Minibinder variants against the FDX-ACB domain of Shouchella clausii phenylalanine–tRNA ligase beta subunit

Target sequence: PRYPAITRDMALVVSKETTAAELMAIIREAGGELLETVSIFDVYEGEHMESGKKSIAFSLTYRHAERTLTDEEASLAHEGIVAEVQKQTGAVLR

Starting minibinder, 84 residues: SWLSFIDQILDASSDIMKEEGYDDYRLGVDTDDGVIQVTFYEIDDDDPDELDEVAVFIAEYEEGADYAILYDEDGNEYVVELDN

Co-folded model of the target and the binder:
Amino acid sequence: PRYPAITRDMALVVSKETTAAELMAIIREAGGELLETVSIFDVYEGEHMESGKKSIAFSLTYRHAERTLTDEEASLAHEGIVAEVQKQTGAVLR
Amino acid sequence: SWLSFIDQILDASSDIMKEEGYDDYRLGVDTDDGVIQVTFYEIDDDDPDELDEVAVFIAEYEEGADYAILYDEDGNEYVVELDN
């Protein structure tokens, strides 16, 4: 039996040279034990983007192995991941 | 690796769409248990909130494979060379 998950989205504007694999690796390492999955659900590189940039959106699923997560715990984990991604890649939240 | 696979499938499917003449599109990506589905949407010039699905590609990850098969809705198969 698994406890309920909490899902949070993170939408980023990054350099076109930054790969989804690089971003997902950073996210997974920063997410620790509570981060269960990272999925991409939106990518845009079209002409309406700032030159040299693209937009990538992730869905992050958080779960505790032994109890139900609180919104506060999920939010703190999420904020930590966002901060680390911004630090390592220069990504801007969309 | 699974992460590298995702990037390579995104690149391959986008290359196919560019060859088809699409140059301004949005991607929806769905992953489940080693399967990736990439959906391409055309942005409606008259209604930017309206997204029209124009293509769907599906690929299955196999660790260590040198090639993957990308399948579209019309039954076409595309061989994608993987950089392992």

The target site comprised helical residues Ala20, Ala21 and Met24, a strand from Ser39 to Glu45, the loop from Gly46 to His48, and nearby Lys16, Thr19 and Lys54. All structures and binding effects here were computed rather than measured, and may be mistaken. Each variant was compared with the parent sequence, meaning the best design up to that point. The starting binder had no reliably modelled position on the target.

The first variant combined Asp7→Trp, Asp24→Ala, Gly28→Met and Val29→Leu, and the predicted verdict was an impaired binder. These substitutions made the first helix and strand more hydrophobic, but no dependable complex emerged whose contacts could explain the loss.

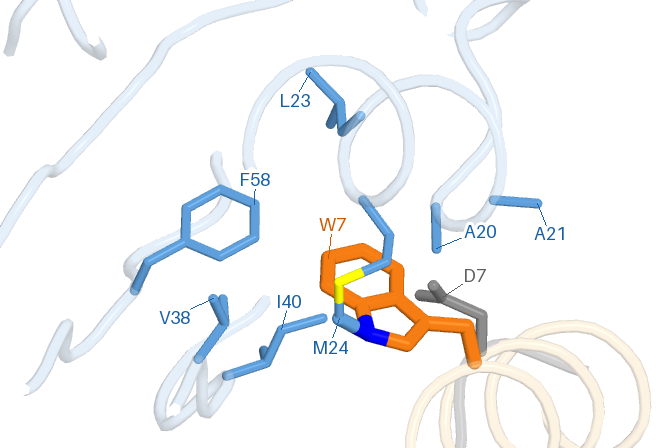
Asp7→Trp near target Ala20, Ala21, Met24 and Ile40, with the old binder overlaid on the new pose, the old side chain gray, the new one orange and target residues blue. Throughout, dashed lines are the polar contacts of just the one model drawn; only those that persist from model to model count as bonds in the text.

For Leu3→Lys, Ile6→Val, Asp24→Glu and Val29→Ile together, predicted affinity fell. The helix lost hydrophobic bulk at two positions, and the binder's placement remained uncertain.

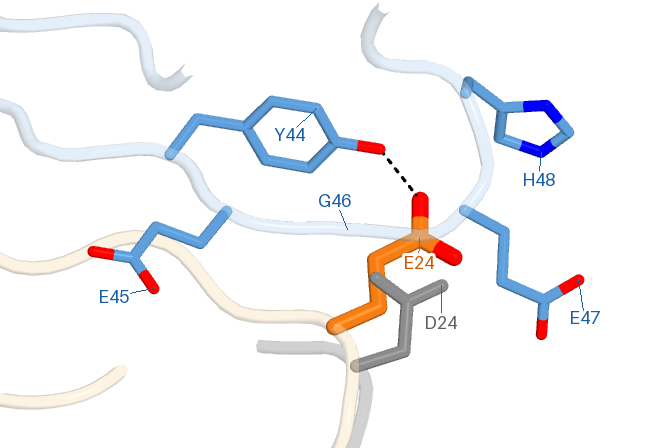
Asp24→Glu with target Tyr44 through His48.

Tyr25→Ile alone sent predicted binding downward. It put a β-branched residue, usually well suited to sheets, in the first strand, yet gave no settled pose.

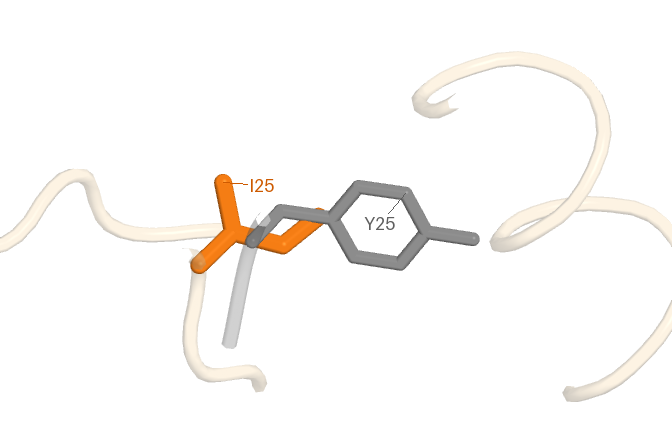
Tyr25→Ile, with no target residue close enough to draw.

Leu10→Tyr, Asp24→Pro, Arg26→Lys and Gly28→Arg gave a looser binder than the parent sequence in the prediction. Proline removes a backbone hydrogen-bond donor, but without a trustworthy pose no one substitution could be blamed.

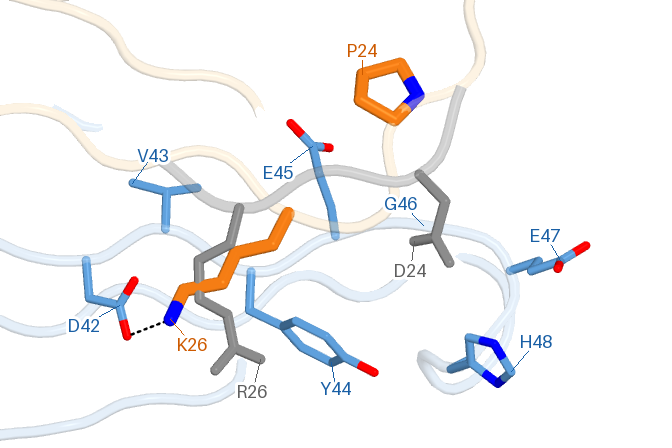
Arg26→Lys and Asp24→Pro with target Asp42 through His48.

Ile6→Val, Asp24→Glu, Arg26→Gln and Ile43→Val amounted to a predicted downgrade. They shortened two hydrophobic side chains and removed a positive charge, and the complex was again ill-defined. The starting sequence remained the parent.

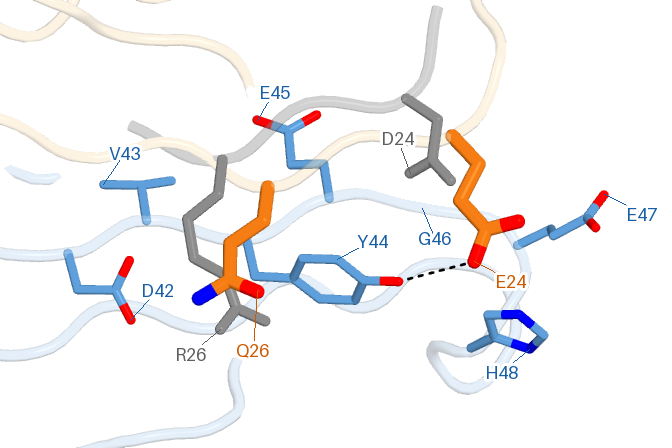
Asp24→Glu and Arg26→Gln with target Asp42 through His48.

With Leu27→Ile, predicted binding improved greatly. A well-defined pose appeared, in which the binder's Ile27 lay against target Val43 and formed a main-chain hydrogen bond with it, as paired strands do. Isoleucine's preference for extended backbone may have helped establish the pairing in this background. The variant became the parent sequence.

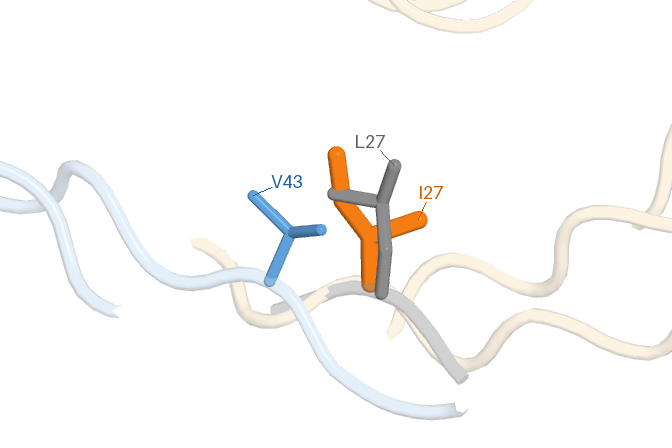
Leu27→Ile with target Val43.

The verdict on Leu10→Tyr alone was a severely impaired binder, as modelled. Leu10, in the binder's first helix, had rested on target Val43, and with tyrosine the whole pose became unreliable. The larger, more polar ring may have fitted poorly in this parent, and Leu10 was retained.

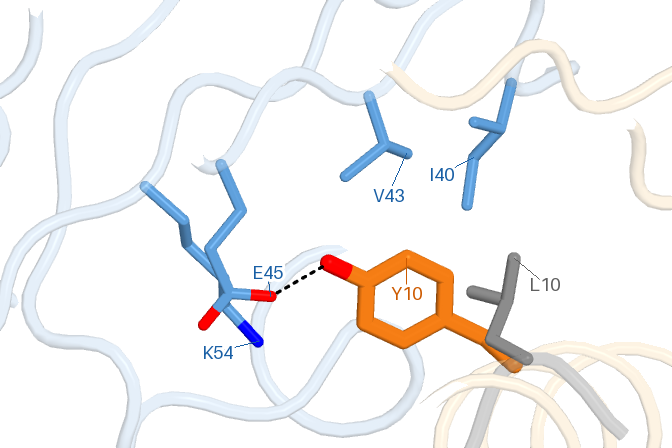
Leu10→Tyr with target Ile40, Val43, Glu45 and Lys54.

For Leu3→Ala, predicted affinity rose. At the start of the binder's helix, leucine had touched target Ala21 and Met24, whereas alanine reached only Ala21. Alanine favors helices, though the reduced contact did not itself explain the gain. Ala3 was carried forward.

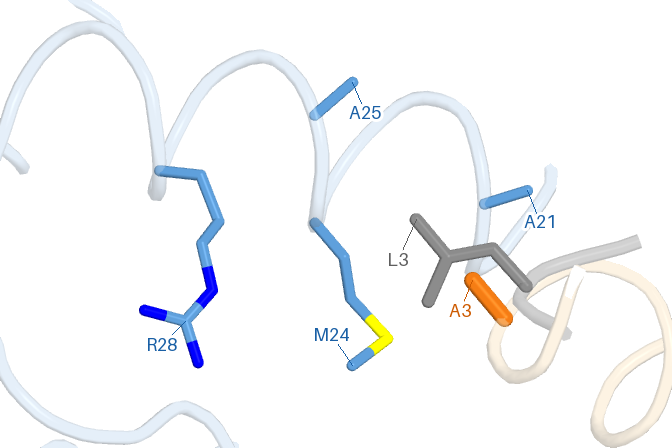
Leu3→Ala with target Ala21, Met24, Ala25 and Arg28.

Ser4→Thr, Leu10→Tyr, Tyr25→Ile and Asp33→Asn moved predicted binding upward, and all four entered the parent sequence. The binder's Tyr10 kept leucine's contact with target Val43, reached Glu45 and Lys54, and hydrogen-bonded to Glu45. Ile25 formed a main-chain hydrogen bond with target Glu45, which Tyr25 had only grazed, extending the strand pairing. Thr4 still just brushed target Ala21, and Asn33 made no lasting contact. Two like-charge approaches also disappeared, binder Asp24 to target Glu47 and binder Arg26 to target Arg94. No single substitution could be credited, but Tyr10 and Ile25 had each lowered predicted binding earlier, so their effects apparently depended on the surrounding sequence.

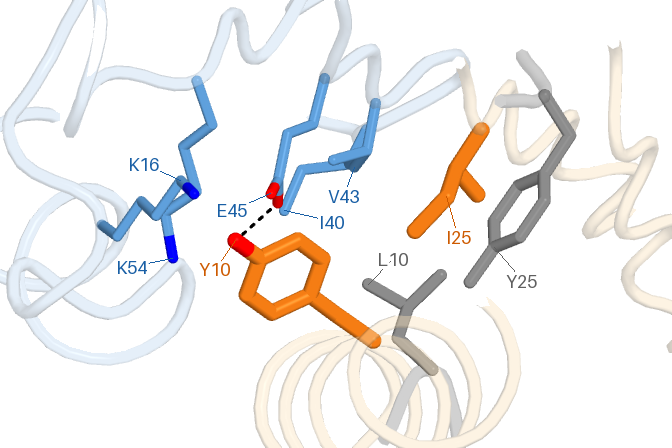
Leu10→Tyr and Tyr25→Ile with target Lys16, Ile40, Val43, Glu45 and Lys54.

Asp52→Ile was predicted to bind about as tightly as the parent sequence and was not kept. Neither side chain at this third-strand position engaged the target consistently, although binder Tyr10 lost its contact with target Val43.

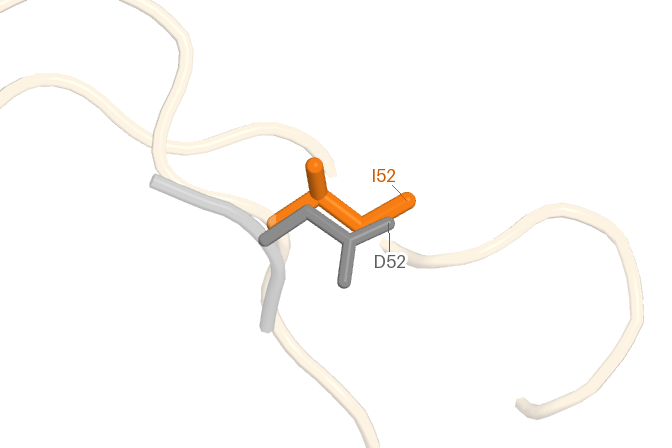
Asp52→Ile, with no target residue close enough to draw.

Ala3→Leu, Tyr10→Leu, Ile27→Leu and Gly28→Ser were together neutral for predicted binding and were set aside. Leu3 gave up target Ala20, Leu10 lost the Glu45 hydrogen bond and the Lys54 contact, and Ser28 only skimmed target Phe41 and Asp42. New hydrogen bonds, from binder Asp24 to target His48 and binder Thr31 to the target Ile40 backbone, may have compensated. Leu27 preserved the pairing with target Val43, so the pose no longer required isoleucine.

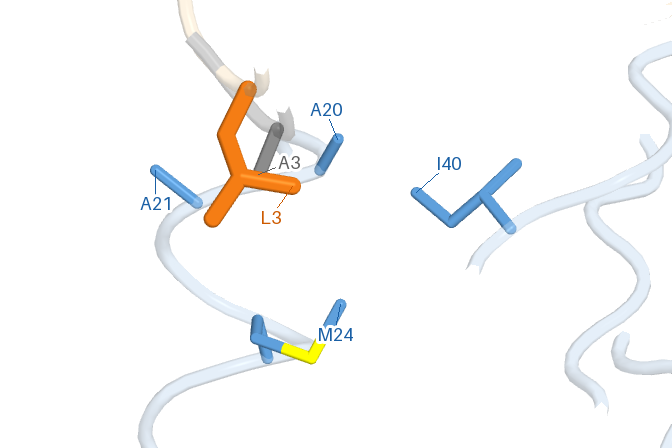
Ala3→Leu with target Ala20, Ala21, Met24 and Ile40.

With Ile6→Pro, Asp7→Glu, Ile27→Val and Asp49→Trp, predicted binding deteriorated sharply and the pose shifted. Pro6 lost isoleucine's contact with target Ile40. Glu7 lay against the target helix and Ile40, but lacked aspartate's hydrogen bonds to the backbone of target Ala20 and Ala21. Val27 still paired with target Val43, while Trp49 lost a faint contact with target His48. A helix-breaking proline and the lost hydrogen bonds were plausible causes, though neither was isolated. The variant was discarded.

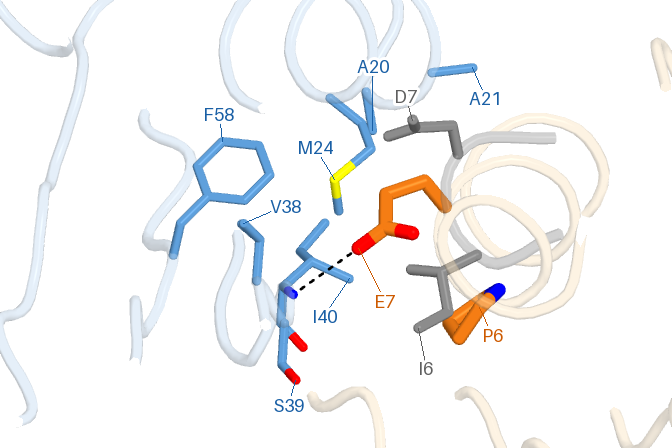
Asp7→Glu and Ile6→Pro near target Ala20, Ala21, Met24 and Ile40, with the old binder overlaid on the new pose.

Thr31→Gln was judged an equivalent binder in the prediction and was not adopted. The longer loop side chain just reached target Ser39 and Ile40, where threonine had made no stable contact, while binder Val29 lost its hold on target Ile40.

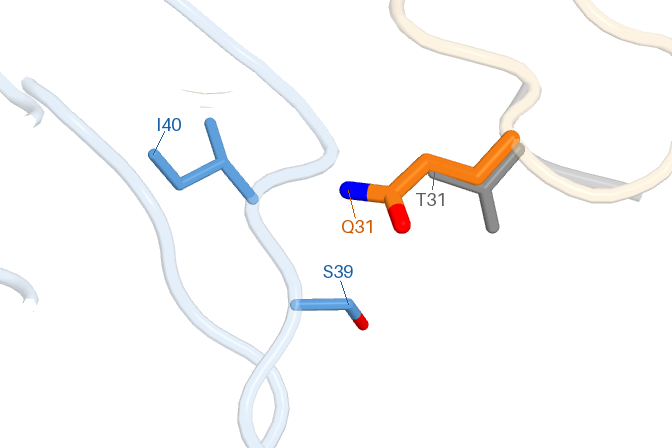
Thr31→Gln with target Ser39 and Ile40.

For Ser1→Gly, Ile27→Leu, Thr31→Gln and Asp66→Glu, predicted affinity rose, and this variant became the parent sequence. Leu27 paired with target Val43 just as isoleucine had, Gln31 grazed target Ser39, and Gly1 and Glu66 stayed clear of the interface. The clearer changes lay elsewhere: target Glu45 gained a hydrogen bond from binder Ser14 and packing from binder Ile25. However, binder Lys18 came near the like-charged target Lys16, and binder Ala3 left target Ala20. The source of the gain remained unclear.

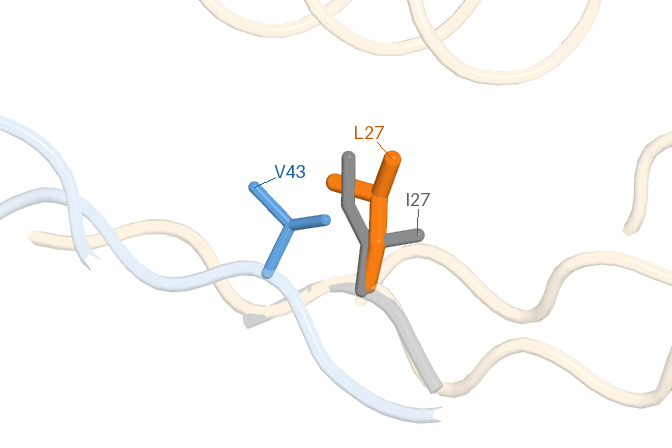
Ile27→Leu with target Val43.

Leu27→Ile in this new background moved predicted binding in neither direction, so Leu27 stayed. The pairing with target Val43 persisted, while the two new contacts with target Glu45 and the approach between the lysines vanished. Leucine alone therefore seemed not to account for the preceding gain.

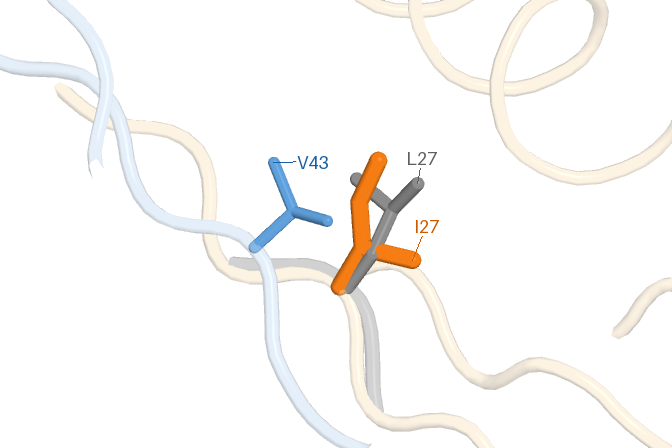
Leu27→Ile with target Val43.

Ala3→Tyr was expected to bind about as tightly as the parent sequence and was not kept. Alanine had touched only target Ala21, while the ring also covered Ala20, Met24 and Ile40 and hydrogen-bonded to target Arg28. The position evidently had room for a large side chain, but the extra contact brought no predicted benefit.

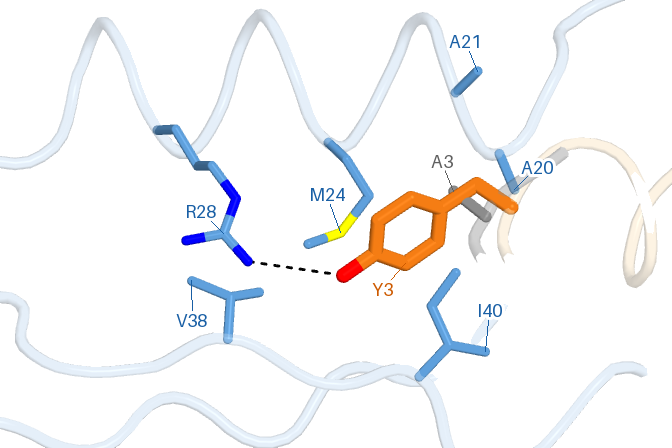
Ala3→Tyr with target Ala20, Ala21, Met24, Arg28, Val38 and Ile40.

Trp2→Met was neutral for predicted binding and was likewise left out. Neither residue at this helix position held a contact with the target, although binder Gln31 now lay against target Ser39 and hydrogen-bonded to the target Ile40 backbone.

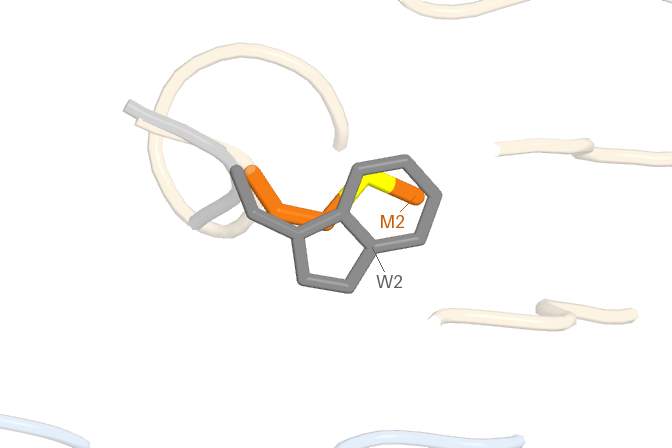
Trp2→Met, with no target residue close enough to draw.

The best design overall carried Ser1→Gly, Leu3→Ala, Ser4→Thr, Leu10→Tyr, Tyr25→Ile, Thr31→Gln, Asp33→Asn and Asp66→Glu, with position 27 back at leucine. It had a confidently modelled interface and was predicted to bind far better than the start.

Best sequence: GWATFIDQIYDASSDIMKEEGYDDIRLGVDQDNGVIQVTFYEIDDDDPDELDEVAVFIAEYEEGAEYAILYDEDGNEYVVELDN

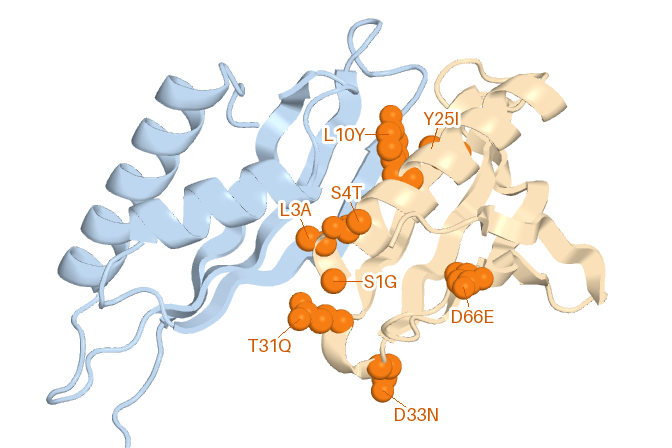
The whole final complex, with the target pale blue, the binder pale orange and side chains that differ from the start shown as orange spheres.

The predictions favored a binder that laid a strand along the target's strand and a helix beside it. Binder Ile25, Leu27 and Val29 formed main-chain hydrogen bonds with target Glu45, Val43 and Phe41, respectively. Aliphatic side chains suited these positions, with leucine or isoleucine serving at 27 once the pose was established. Polar residues alternated with them: binder Arg26 formed a salt bridge with target Asp42, and binder Asp24 hydrogen-bonded to target Tyr44 and the Glu47 backbone.

Along the binder helix, the favored arrangement had alanine or tyrosine at 3, hydrophobic Ile6 against target Ile40, and short, polar Asp7 bonded to the backbone of target Ala20 and Ala21. Binder Tyr10, Ser14 and Met17 surrounded target Glu45, the first two offering hydroxyl groups, although tyrosine at 10 was favored only alongside other substitutions. The predictions argued against pairing a helix proline at 6 with a longer acid at 7, and gave no reward for added bulk at 3 or for single substitutions at the non-contacting positions 2 and 52.